Antibody variants against a Nocardia PemK/MazF family toxin

Our target is a PemK/MazF family toxin from a type II toxin-antitoxin system of Nocardia. The site we are looking at spans strands, loops and helices, and mixes aromatic and aliphatic side chains with charged ones, several of them arginines.

Here is the target: MNHGDVYTFDRERPSRENDERTPYRVVITPGYLLPDSENWVMVAPIERFDPDRLVAVPLAEADPVQGWIRTDRITTAYRPWLSGPVGRLTDTTIAIFDDRLKAAQGID

And here is the starting antibody Fv: VH: QVQLVQSGAEVKKPGSSVKVSCKASGGTFDYYLIHWVRQAPGQGLEYLGYILPEPDLTNYNEKFKGRVTITADKSTSTAYMELSSLRSEDTAVYYCARFDDLGGGINEDYWGQGTMVTVSS VL: DVVMTQSPLSLPVTLGQPASISCRSSQSLLPLYLNYGLYWFQQRPGQSPRRLIYKASTRDSGVPDRFSGSGSGTDFTLKISRVEAEDVGVYYCMQLLQGLLTFGQGTKLEIK

Every structure and binding outcome that follows comes from computer prediction, and none from an experiment. Residues are numbered sequentially along each chain, not by an antibody scheme. The binder's carry the label VH or VL, and the rest are the target's. Each candidate is compared with the working design, the best so far. At first that is the starting Fv, which the model cannot place reliably on the toxin.

1. We begin with VH Leu52→Tyr in CDR-H2 and VL Asn35→Tyr in CDR-L1. This candidate is predicted to bind more weakly, and we drop it. Both changes add aromatic bulk, but with no dependable pose before or after, we cannot blame either one.

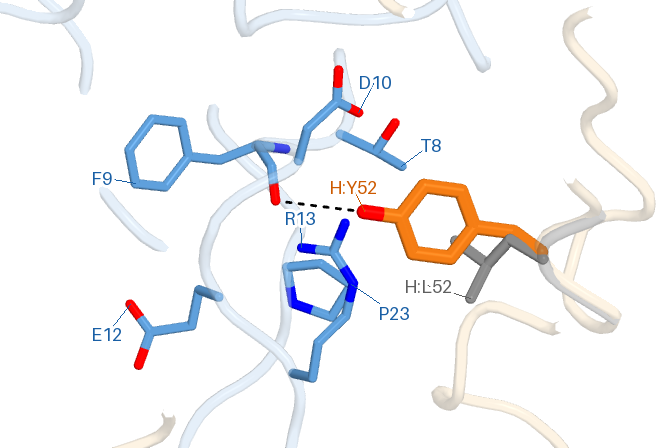
VH Leu52→Tyr near target Phe9, Glu12 and Arg13, with the old binder laid onto the new pose, the old side chain gray, the new one orange and the target's residues blue. Throughout, dashed lines are the polar contacts of just the one model drawn; some don't hold up in repeat predictions, and the text doesn't count them.

2. Next comes VH Leu57→Gln, also predicted to bind more weakly and set aside. A polar amide replaces a hydrophobic side chain in CDR-H2. The position may prefer something greasy, though neither structure is certain enough to show why.

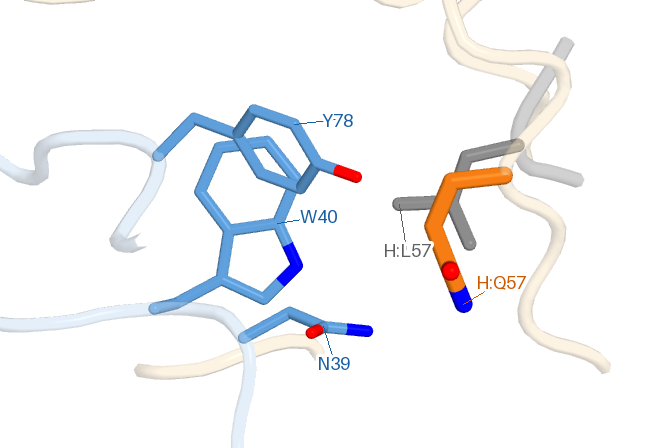
VH Leu57→Gln with target Asn39, Trp40 and Tyr78.

3. In the same loop, VH Pro55→Asn with VH Leu57→Val weakens predicted binding, so neither stays. Losing proline could loosen the loop, and valine has less reach than leucine, but the placement remains unsettled and both ideas are guesses.

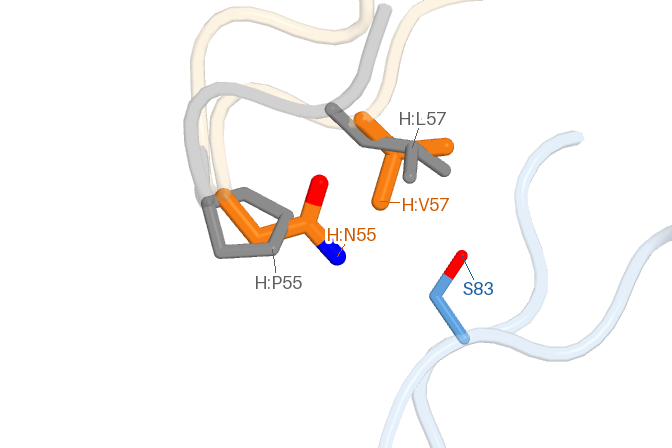
VH Pro55→Asn and VH Leu57→Val with target Ser83, the old binder laid onto the new pose.

4. With VL Tyr36→Lys, the Fv is expected to bind more weakly, and we keep the tyrosine. The change trades a CDR-L1 ring for a flexible, positively charged chain. There are no trustworthy contacts to explain the result.

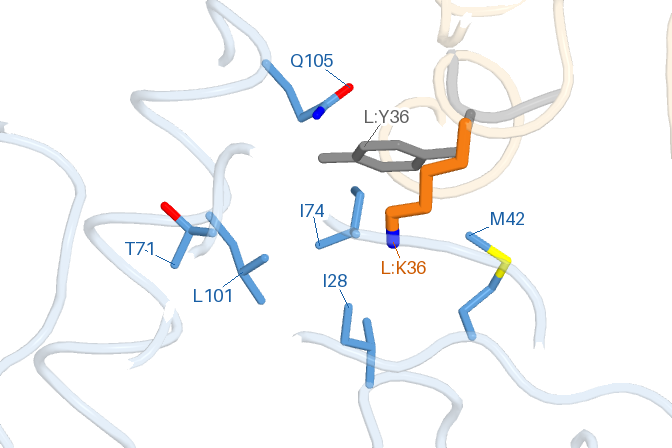
VL Tyr36→Lys among target Met42, Ile74 and Gln105.

5. Now take VH Glu54→Asp with VL Gly37→Phe. Predicted binding is about the same, and the starting Fv remains our working design. The model does settle on a pose here, but VH Asp54 only grazes target Trp81, and VL Phe37 finds no consistent partner.

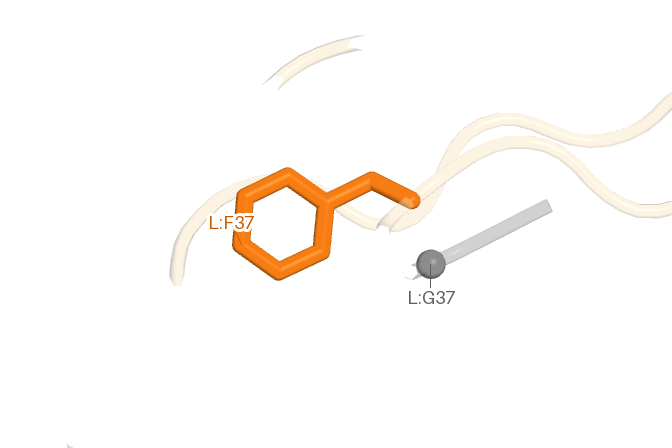
VL Gly37→Phe, with no target residue near enough to draw.

6. Pairing VH Leu102→Ile in CDR-H3 with VL Leu32→Ala in CDR-L1 gives a candidate predicted to bind more weakly. One change moves a branch point and the other removes hydrophobic surface. Either might cost packing, but the pose is too uncertain to tell. Both leucines stay.

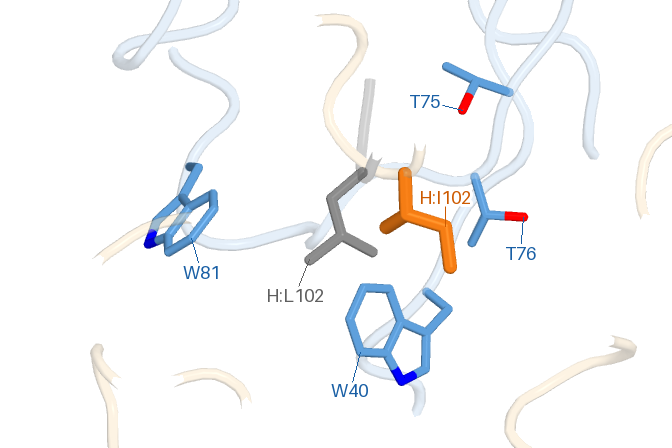
VH Leu102→Ile beside target Trp40, Thr76 and Trp81.

7. We turn to CDR-H1 and VH Tyr31→Asp, which is predicted to bind more tightly and becomes the working design. Where the tyrosine version had no reliable placement, VH Asp31 rests against target Arg11 and Trp81 and forms a salt bridge with that arginine. A short carboxylate complements this positively charged loop residue, and the pairing plausibly anchors the Fv.

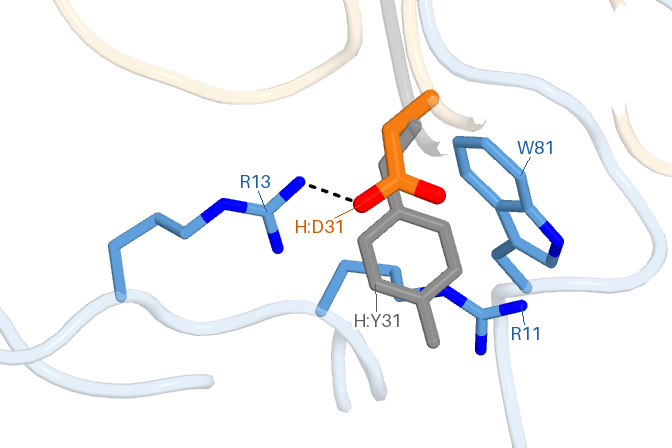
VH Tyr31→Asp with target Arg11, Arg13 and Trp81.

8. VH Asp101→Glu leaves predicted binding essentially unchanged and is not adopted. Either CDR-H3 residue hydrogen bonds to target Thr75 through its own backbone, which probably explains why a longer side chain matters little.

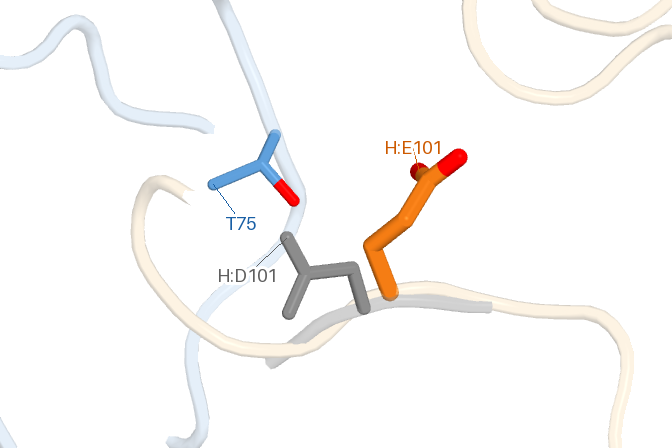
VH Asp101→Glu next to target Thr75.

9. This candidate combines VH Asp31→Lys and VL Tyr36→Trp. It is predicted to bind far more weakly, and we discard it. Beforehand, VH Asp31 pairs with target Arg11, while VL Tyr36 lies against Met42, Ile74, Thr75 and Thr76 and hydrogen bonds to the last. Afterwards, the model loses its confidence in the pose. Lysine may repel the arginine and tryptophan may crowd the tyrosine's niche, but we cannot separate the two.

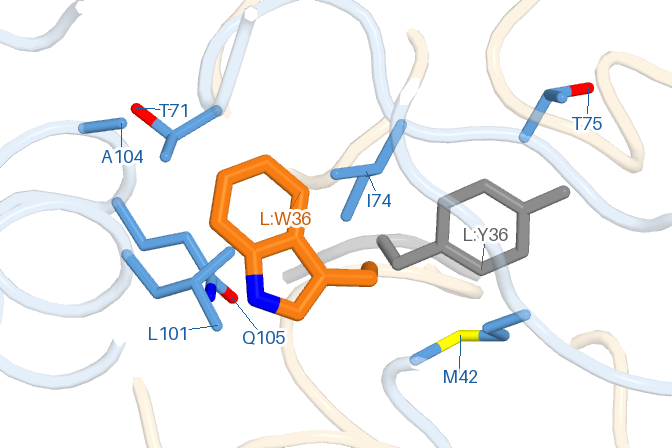
VL Tyr36→Trp near target Met42, Ile74 and Thr75, with the variant laid onto the earlier design's pose.

10. For VH Leu52→Val with VL Asn35→Trp, the prediction is weaker binding, so we keep neither. VH Leu52 sits against target Tyr78 and Trp81, and VL Asn35 brushes Gln105; the variant cannot be placed reliably. Perhaps valine falls short of the rings, or tryptophan is too large for its spot.

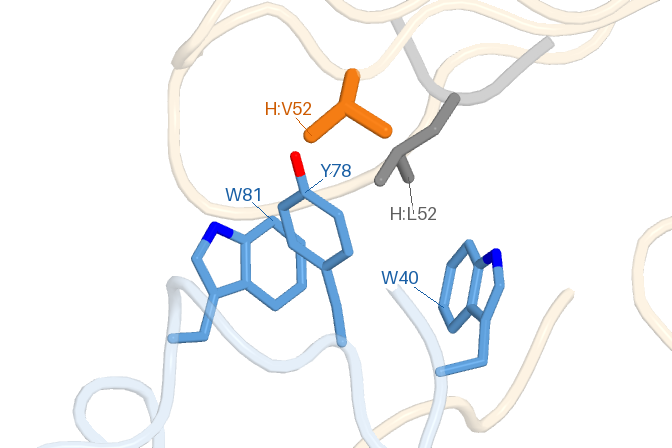
VH Leu52→Val with target Trp40, Tyr78 and Trp81.

11. In CDR-L3, VL Gln98→Leu makes no real difference to predicted binding and is left behind. Glutamine only skims target Glu38 and Trp40, and leucine holds no lasting contact, so this position looks peripheral.

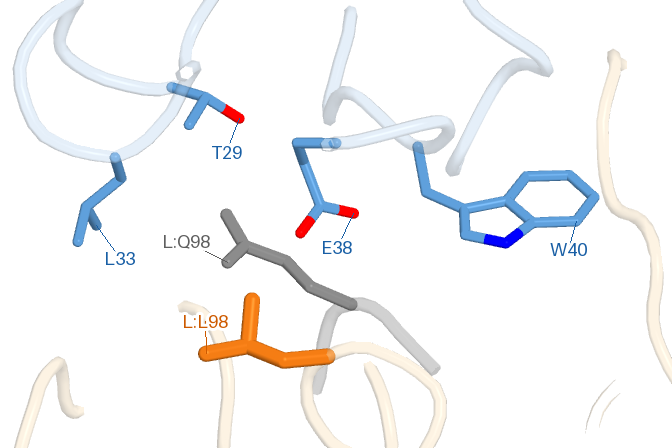
VL Gln98→Leu with target Leu33, Glu38 and Trp40.

12. Here is VL Gly37→Phe on its own, predicted to bind about as tightly as the working design, which stands. Unlike glycine, the ring reaches target Met42. Meanwhile VL Tyr36 gives up Met42 and picks up Gln105, and VH Leu102 gains Thr76. The packing may be redistributed more than strengthened.

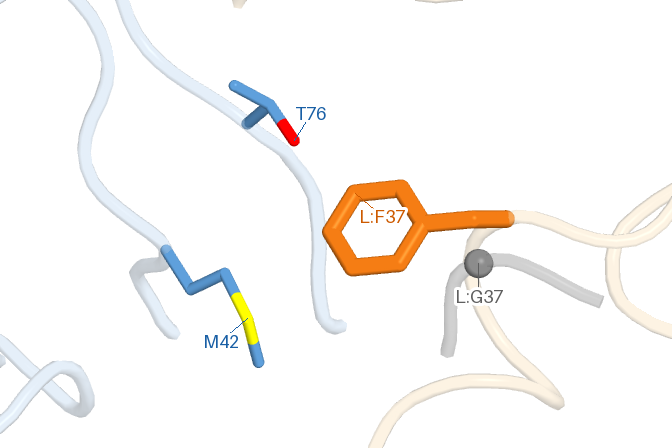
VL Gly37→Phe beside target Met42 and Thr76.

13. Now consider VH Gly105→Tyr with VL Pro31→Tyr. This candidate is predicted to bind far more tightly, and both changes carry forward. VH Gly105 has no regular partner, whereas VH Tyr105 lies against target Arg21, Pro45, Glu47 and Arg73 and hydrogen bonds to Glu47. Tyrosine suits such a patch, offering a flat face to arginine and proline and a hydroxyl to the acid. VL Pro31 scarcely reaches target Gln105 and Ile107, whereas VL Tyr31 meets Thr29, Leu33 and Met42. Nearby, VL Leu32 gains target Pro30, and VL Leu34 gains Ile28 and Ile74. In exchange, VH Leu33 loses target Trp40, VH Leu57 loses Asn39, and VL Tyr33 loses Met42. Both new rings plausibly help, though we cannot divide the credit.

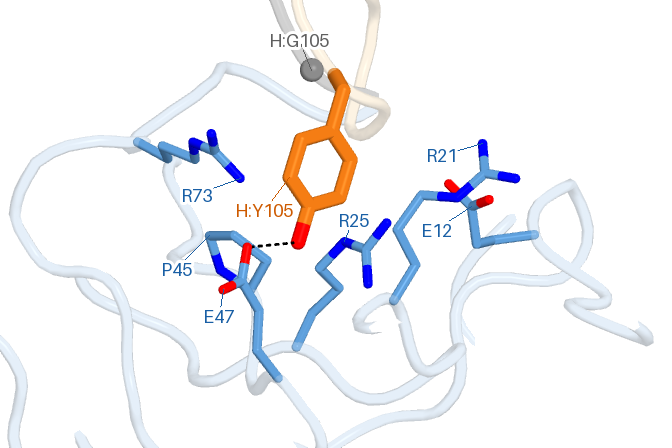
VH Gly105→Tyr among target Arg21, Pro45, Glu47 and Arg73.

14. With VH Glu54→Asp alone, predicted binding holds level, and glutamate stays. Glancing contacts with target Arg11 and Trp81 give way to a salt bridge with Arg11. That arginine already has VH Asp31 as a partner, so a second acid may add little.

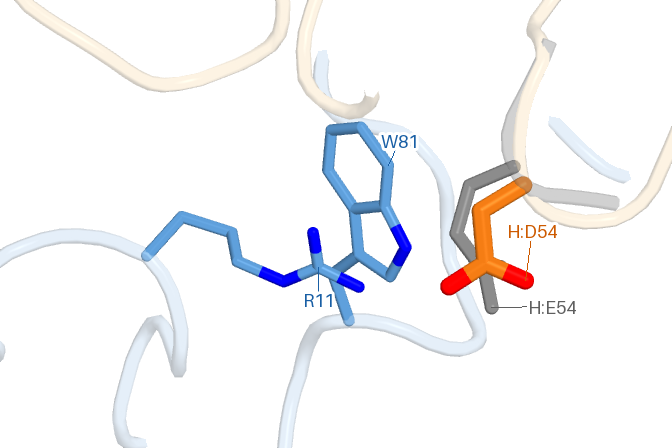
VH Glu54→Asp with target Arg11 and Trp81.

15. VL Leu32→Tyr together with VL Gly37→Phe is predicted to bind more tightly, giving us a new working design. VL Leu32 contacts target Ile28 and Pro30, and the tyrosine keeps only Pro30. VL Phe37 adds a contact with target Met42, while VH Tyr50 loses Trp40. Aromatic rings often sit well against proline and methionine, but the contacts do not fully explain the gain. The phenylalanine alone was neutral in an earlier background, so any benefit from it may depend on its neighbors.

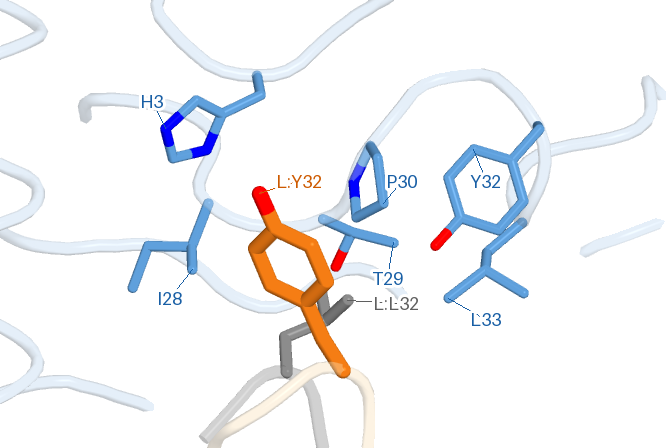
VL Leu32→Tyr near target Ile28, Thr29 and Pro30.

16. VH Gly103→Tyr with VL Tyr32→Leu is predicted to bind about equally well, and we take neither. VH Tyr103 reaches target Phe9 and Arg11 and keeps glycine's backbone hydrogen bond to Arg25, but loses the one to Thr76. VL Leu32 still meets target Pro30. VH Leu33 and VH Tyr50 regain target Trp40, the tyrosine with a hydrogen bond. However, VH Asp31 loses its packing against target Arg11, VH Asp101 its bond to Thr75, and VL Leu34 its contact with Ile28. The gains and losses seem to cancel.

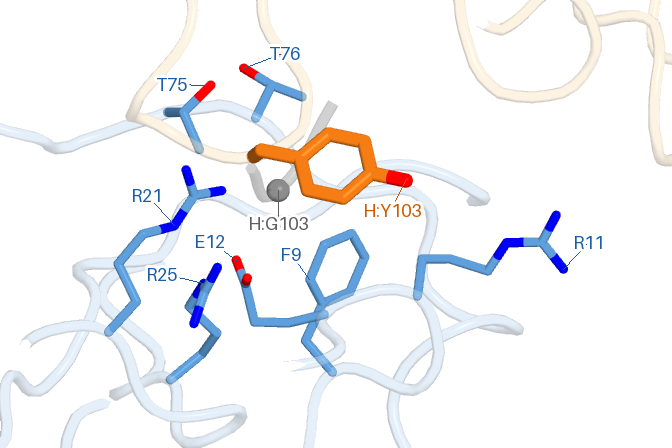
VH Gly103→Tyr with target Phe9, Arg11, Arg25 and Thr76.

The best of the series is therefore candidate 15, carrying VH Tyr31→Asp, VH Gly105→Tyr, VL Pro31→Tyr, VL Leu32→Tyr and VL Gly37→Phe. It is predicted to bind far more tightly than the start, with a confidently modelled interface.

Here is its sequence: VH: QVQLVQSGAEVKKPGSSVKVSCKASGGTFDDYLIHWVRQAPGQGLEYLGYILPEPDLTNYNEKFKGRVTITADKSTSTAYMELSSLRSEDTAVYYCARFDDLGGYINEDYWGQGTMVTVSS VL: DVVMTQSPLSLPVTLGQPASISCRSSQSLLYYYLNYFLYWFQQRPGQSPRRLIYKASTRDSGVPDRFSGSGSGTDFTLKISRVEAEDVGVYYCMQLLQGLLTFGQGTKLEIK

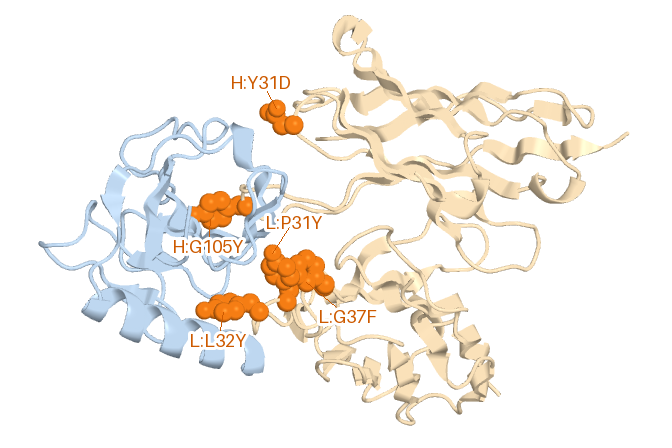
The whole final complex, with the target pale blue, the binder pale orange and side chains that differ from the start as orange spheres.

So what does this target want? On VH, the predictions favor a short acid at position 31, facing target Arg11, and a tyrosine at 105, against Arg21, Pro45 and Arg73 and bonded to Glu47. They favor leucines at VH 52, 57 and 102, which with VH Pro55 cover target Trp40, Tyr78 and Trp81. VH Asp101 and the backbone of VH Gly103 add hydrogen bonds to the target's strands.

On VL, they favor an aromatic, hydrophobic CDR-L1. VL Tyr31, Leu34, Tyr36 and Phe37 gather around target Met42, VL Tyr32 covers Pro30, and VL Tyr33 meets the helix at Leu101 and Lys102. From CDR-L2, VL Lys55 hydrogen bonds to the target backbone at Asp72 and Ile74.

The predictions argue against glutamine at VH 57 and lysine at VL 36. Less firmly, since these changes come in pairs, they discourage a positive charge at VH 31, reshaping those VH leucines or VH Pro55, a ring at VL 35, and tryptophan at VL 36. And an extra salt bridge or ring against a target residue that is already engaged need not, by itself, tighten predicted binding.